The binder covers a helical face of a Streptomyces enoyl-CoA hydratase/isomerase, along with nearby strand residues and a proline-rich loop. All structures and binding effects described here are computed, not measured.

Target: MSTLPPAEELADGLGLRLRIGGAVPLDALTLALDDLCRRADARDRQTVAVLMLGDGTSGGPWPGDVGVQDVSRWERAVRRLERLAAVTVAVASGTCGGPSLDPLLTADYRMATPDLRLVLPVNDGHFWPGMAVHRLVRHTGLAHARRLVLWGHDVTAPRALEYGLIDETVPDTGEAVRTATVWLGRASAAEVAVRRALLLEAASTLHEDALGTHLAACARELRRLRPAPDEPALPRPDALPEAAPPAPPGSSAASARTDAAGGAADADRPGSTGS

Starting binder: GLLAQLREIQARFDRVAKEAGGPLTPDQKKLRLYIEALIKNPESRFLNQANLDWLREGIKQVFQVD

Folding the sequences together gives this model.
Amino acid sequence: MSTLPPAEELADGLGLRLRIGGAVPLDALTLALDDLCRRADARDRQTVAVLMLGDGTSGGPWPGDVGVQDVSRWERAVRRLERLAAVTVAVASGTCGGPSLDPLLTADYRMATPDLRLVLPVNDGHFWPGMAVHRLVRHTGLAHARRLVLWGHDVTAPRALEYGLIDETVPDTGEAVRTATVWLGRASAAEVAVRRALLLEAASTLHEDALGTHLAACARELRRLRPAPDEPALPRPDALPEAAPPAPPGSSAASARTDAAGGAADADRPGSTGS
Amino acid sequence: GLLAQLREIQARFDRVAKEAGGPLTPDQKKLRLYIEALIKNPESRFLNQANLDWLREGIKQVFQVD
């Protein structure tokens, strides 16, 4: 049985935070990811899932002394996290070893401390051939991914920014996590999840095969942007304004920010579509 | 600058909340969390003009004021 601390609420329940790191067995890590996902899905309000990655390395080869069925369960848990309806945030601090890479690559918004050393899962000179290889190509392109997988060493924060592995460096994880949880939690998790799905499928789907999925998403968006026929335009029941994009990418501490589509609904546009 | 505008927004929130009286609604509490997060982390990239404008509009909406 795992001894990983359970995920904790933060920011008055807007976030659910799991700490990952250290010498923890693969089955315990798998259960912790599944528990985070289950708890995020079960909440009756929108929740940001937060992954705190750090606490050094396991001291041995990743993923430890396990069988392929244990690896399969881990890969399913990581995939579940990747497809979670909730917005996901990862924060990598200091030295981050074997259990950190996969969750880091799934997150919608990724931060690190300036002293980041992301230790790649290399055993006797050979990168562990898990699904991180697949994700690295998607996130960094083949040229960068080849460099990391075949010839890579520990990844520093500047290199992680350069390769697009993280979006921002932050000097203090506590305040940065709270701020990101609160402000990214403003975005509709459902709308983020739709766009994430489109992004995830883009590399493996031909234009003509993807068009139908994109048109369905466009139709959903068009319905959101205008009132139903025969209904007056009303203020939104939740009273908060539409989400705005994050800070522009010109900050010296940041890479490109997420392009959350938080434009204000045009509730004042006349939208008669006769019944 | 941006920090001065944020402090003005916080002051307006507090003033309007006092004038409204009573406990804050859930949406008013949520808006307070957005303001407080930036106050506690003023070097955040989330402290920017677009988000300050959003906060100003949020105060109007959650308190129904001009």

The binder meets this surface through its second and third helices and the loop between them. Each trial is made from, and compared with, the working design, meaning the best so far.

Problem: What follows from F46→I/N51→P, in the binder's loop and third helix?

Solution: The variant ranks far worse and cannot be placed reliably. F46 had nestled against target T179, A180, W183 and L184, while N51 hydrogen-bonded to target R186. Losing the aromatic ring could loosen the packing, and proline could disturb the helix.

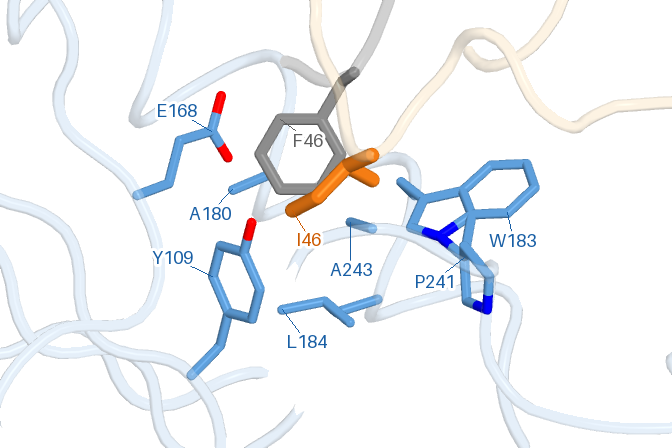
F46→I, with the old side chain gray, the new one orange, and target residues including Y109, W183 and L184 blue. Here and below, any dashes link polar atoms that lie close in one sampled model; a bond that most other predictions lack is treated as absent in the text.

Problem: How does the binder fare with N41→I/E57→Q/V62→A?

Solution: These swaps are predicted to be very damaging, leaving the pose uncertain. Isoleucine cannot reproduce the hydrogen bond from loop residue N41 to target T179. That is a plausible cause, since the other two residues, in the third helix, only grazed the target.

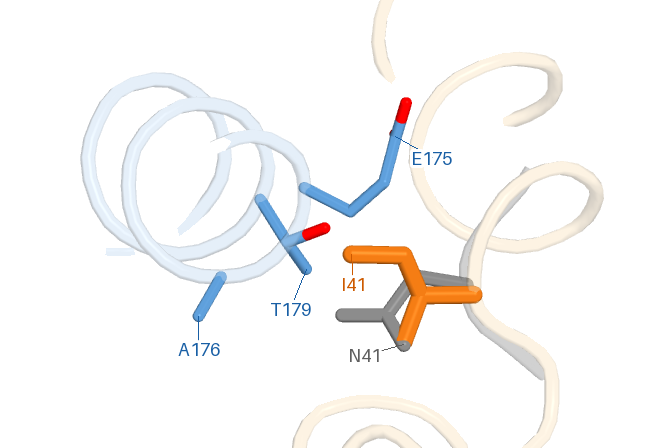
N41→I, overlaid on the earlier pose beside target E175, A176 and T179.

Problem: Does N48→E matter in the binder's loop?

Solution: It is predicted to be tolerated, without gain, and is not kept. Asparagine only brushed target P246, and glutamate finds no lasting partner.

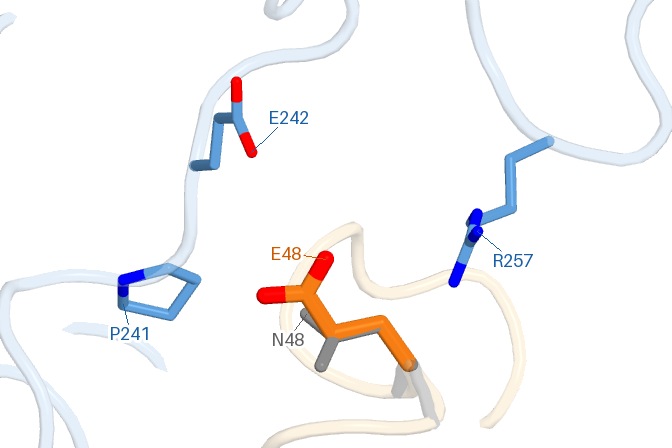
N48→E near target P241, E242 and R257.

Problem: What about Y34→L/Q61→N, in the binder's second and third helices?

Solution: The pair is expected to enhance affinity and enters the working design. Leucine retains tyrosine's packing against target V182 and W183 and its backbone hydrogen bond to W183, suggesting that a ring is unnecessary here. Position 61 trades contact with target A239 for a hydrogen bond to the A233 backbone. Either swap could supply the gain.

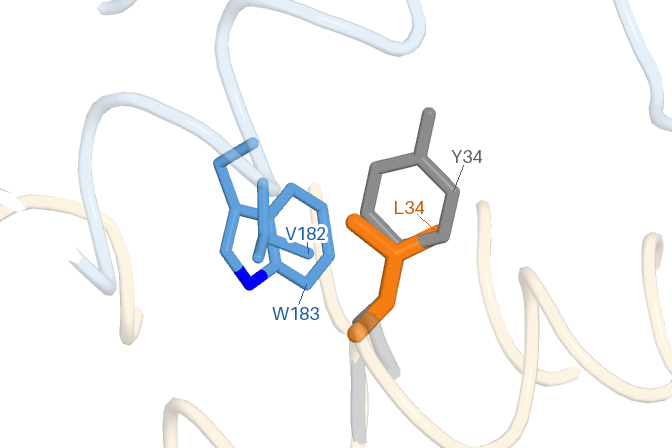
Y34→L beside target V182 and W183.

Problem: What does K30→R do in the binder's second helix?

Solution: It is predicted to be advantageous and is carried forward. Lysine rested against target L234. Arginine keeps that contact, reaches target L14, and hydrogen-bonds to the backbone of target V182 and G185. Its broad guanidinium group probably suits these backbone carbonyls better than lysine's single amine.

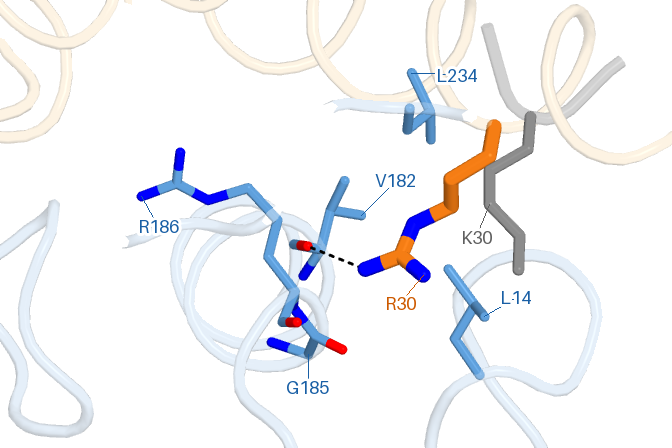
K30→R among target L14, V182, G185 and L234.

Problem: And R30→K/A50→G, in the binder's second and third helices?

Solution: This ranks worse. The pose moves, and lysine merely skims target G185 and R186 without arginine's hydrogen bonds, consistent with the previous trial. Position 50 has no stable target contact either way, though glycine may loosen its helix.

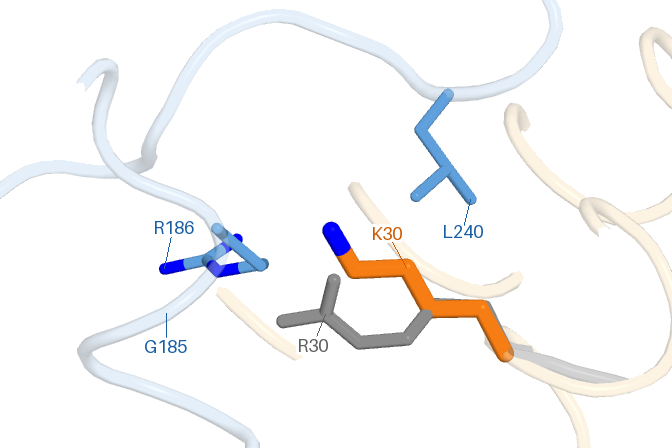
R30→K near target G185, R186 and L240.

Problem: How does A37→K/R45→Q play out across the binder's second helix and loop?

Solution: It is expected to reduce affinity sharply. In a shifted pose, K37 forms a salt bridge with target E175 but also approaches the positive R178. Q45 stays against target E168 without arginine's hydrogen bond to target Y109. Repulsion, added bulk or the lost bond may outweigh the salt bridge.

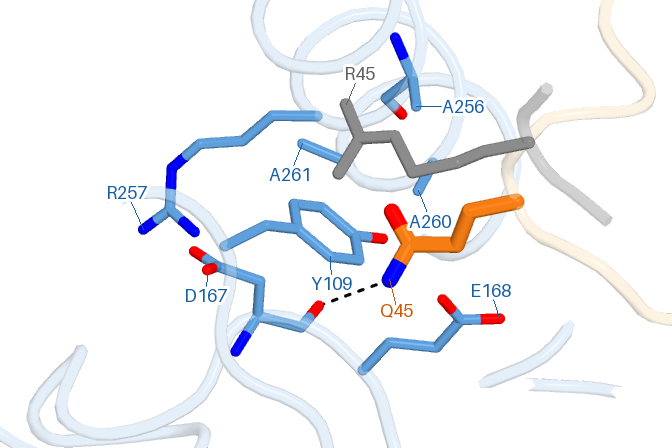
R45→Q near target Y109, D167 and E168.

Problem: What is the effect of E43→S in the binder's loop?

Solution: The swap ranks about the same and is not adopted here. Neither side chain holds onto the target, and new contacts from binder R45 and F46 to target residues 241–243 bring no clear benefit.

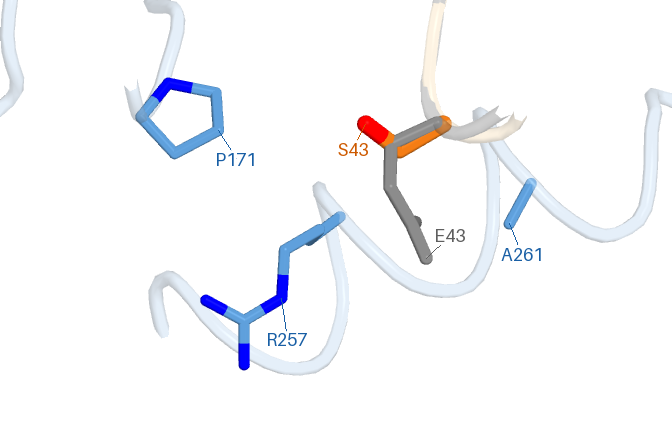
E43→S with target P171, R257 and A261.

Problem: What comes of G58→A in the binder's third helix?

Solution: It is predicted to be harmless but no improvement, so glycine stays. Light contact with target L234 and P235 disappears, apparently at little cost.

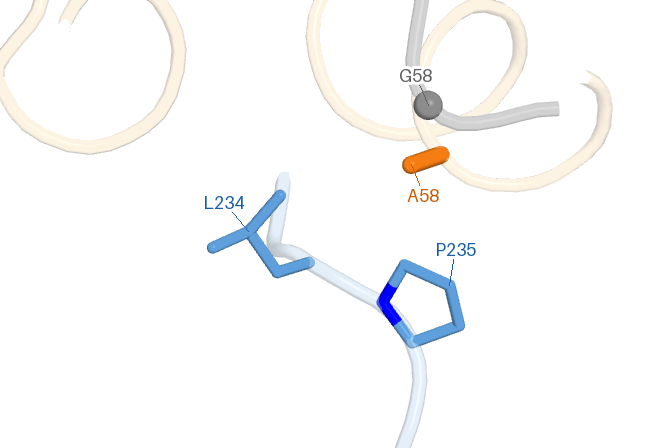
G58→A beside target L234 and P235.

Problem: How does the binder respond to R45→Q/L55→I?

Solution: The result is far inferior by the score. Q45 hydrogen-bonds to target Y109 and E168, and I55 in the third helix still meets target W183, so local contacts do not explain the drop. The pose does move, and binder R30 loses its hydrogen bond to target V182, which may contribute.

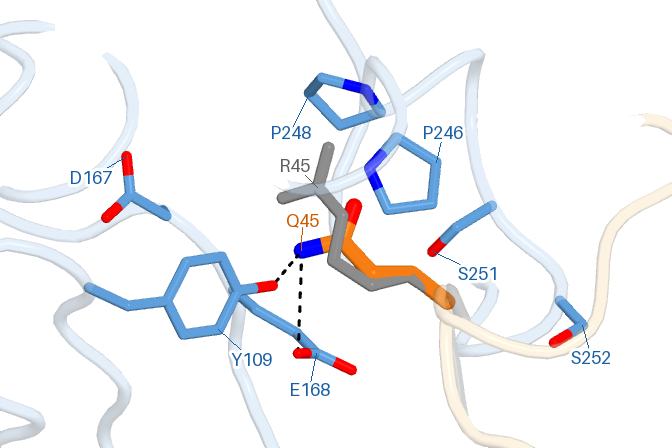
R45→Q with target Y109, D167, E168 and P246.

Problem: What happens with A37→W/L47→Y in the binder?

Solution: The pair is predicted to be very harmful, and no dependable pose emerges. A37 lay lightly against target T179 and W183, where tryptophan may not fit. Loop residue L47 had no persistent target contact, but its replacement could affect the binder's own shape.

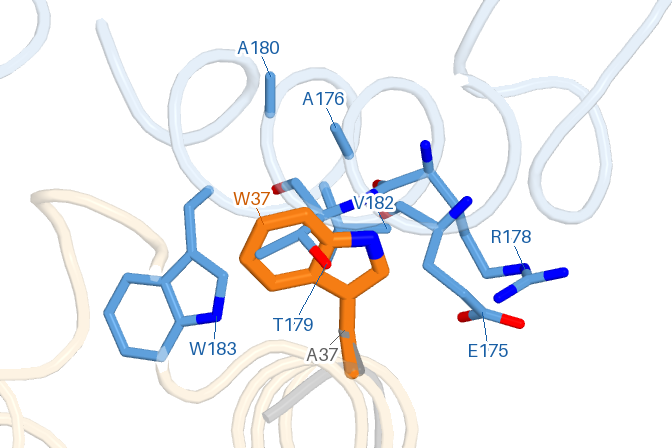
A37→W, overlaid on the earlier pose near target T179, V182 and W183.

Problem: Where does E43→S/N61→Q/Q64→K leave the binder?

Solution: It ranks worse. Q61 settles against target P235, while position 64, near the binder's end, loses its packing with target P232. Since E43→S alone was neutral, the other swaps are likelier causes.

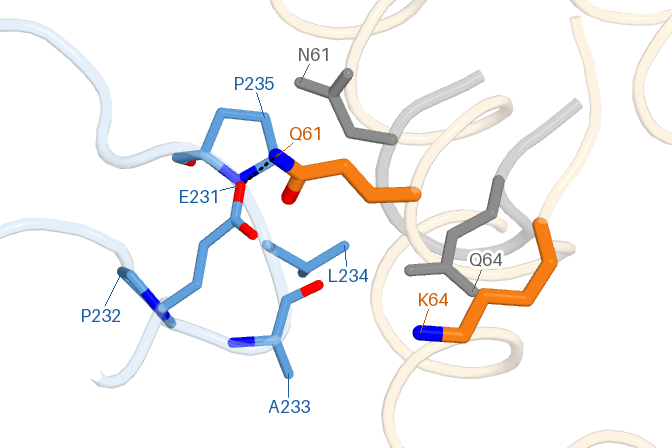
N61→Q and Q64→K along target P232, A233 and P235.

Problem: What if the binder's loop takes E43→T/R45→L?

Solution: This is expected to reduce affinity. Position 43 remains disengaged. Leucine still touches target E168 but cannot hydrogen-bond to target Y109, and it removes a positive charge that probably suits this acidic patch.

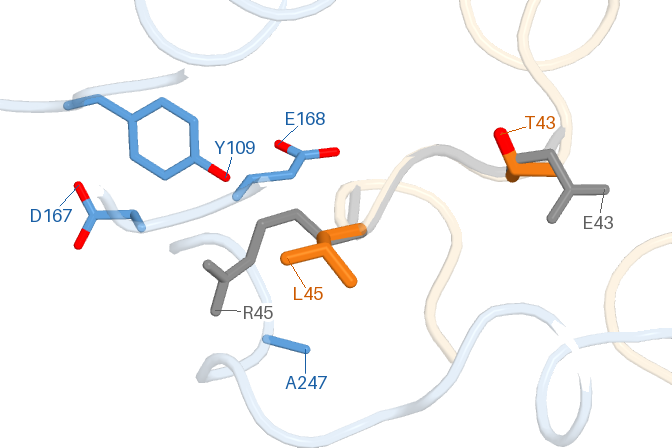
R45→L and E43→T with target Y109, D167 and E168.

Problem: How does D27→N/E43→S/W54→Y affect the binder?

Solution: The combination is predicted to be helpful and becomes the working design. In the second helix, position 27 exchanges packing against target L234 for a hydrogen bond to the P232 backbone, which asparagine can donate and charged aspartate cannot. In the third, Y54 preserves tryptophan's contacts with target W183, R186 and P235, though a hydrogen bond to target R236 goes. S43 stays clear of the target. No single swap can be credited.

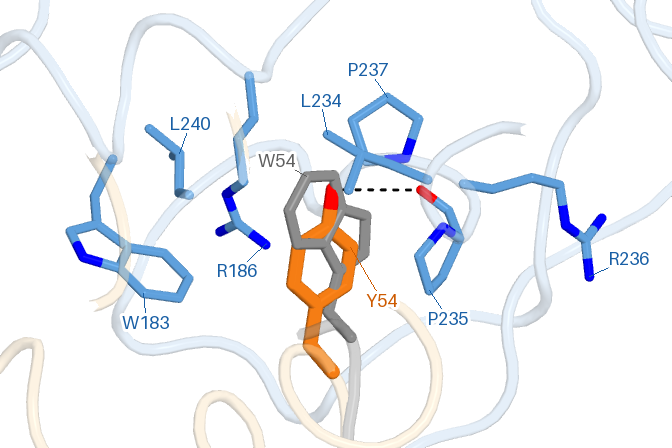
W54→Y among target W183, R186, P235 and R236.

Problem: What results from N27→D/G58→A/N61→Q in the binder?

Solution: The variant is inferior by the score. The pose changes, the hydrogen bond to target P232 vanishes, and none of the new residues keeps a stable contact. G58→A alone was neutral earlier, which points toward position 27 or 61.

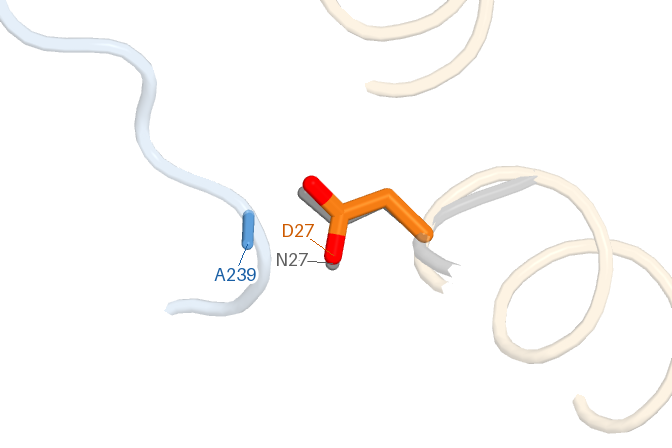
N27→D with target A239.

The best design overall carries D27→N/K30→R/Y34→L/E43→S/W54→Y/Q61→N. It ranks far better than the start, and its interface is predicted with confidence.

Final binder: GLLAQLREIQARFDRVAKEAGGPLTPNQKRLRLLIEALIKNPSSRFLNQANLDYLREGIKNVFQVD

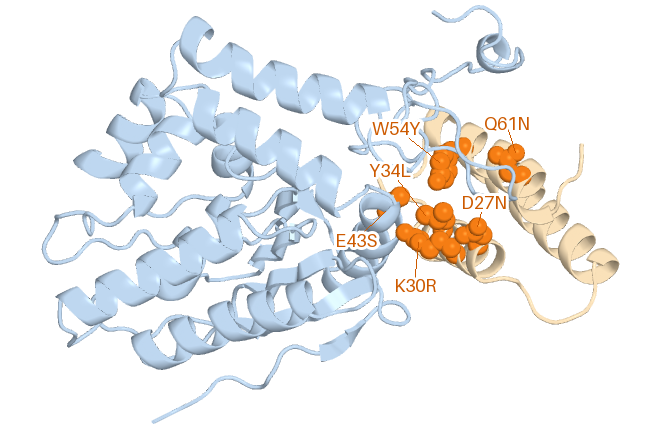
The final complex, with the target pale blue, the binder pale orange, and side chains that differ from the start as orange spheres.

The predictions favor a binder that surrounds target V182 and W183 with hydrophobic side chains: leucines at 34, 38 and 55, and aromatic rings at 46 and 54. Arginine at binder position 30, reaching the backbone of target V182, is the one gain traced to a single swap. Around this core, the favored design uses hydrogen-bonding side chains: N27 to target P232, N41 to target T179, and R45 to target Y109 and D167. It also keeps alanine at 37 and asparagine at 61.

The predictions argue against lysine at binder position 30. More tentatively, because these swaps came with others, they disfavor bulk or positive charge at 37, proline at 51, and replacing N41, R45 or F46. The single swaps tried at 43, 48 and 58 make little predicted difference.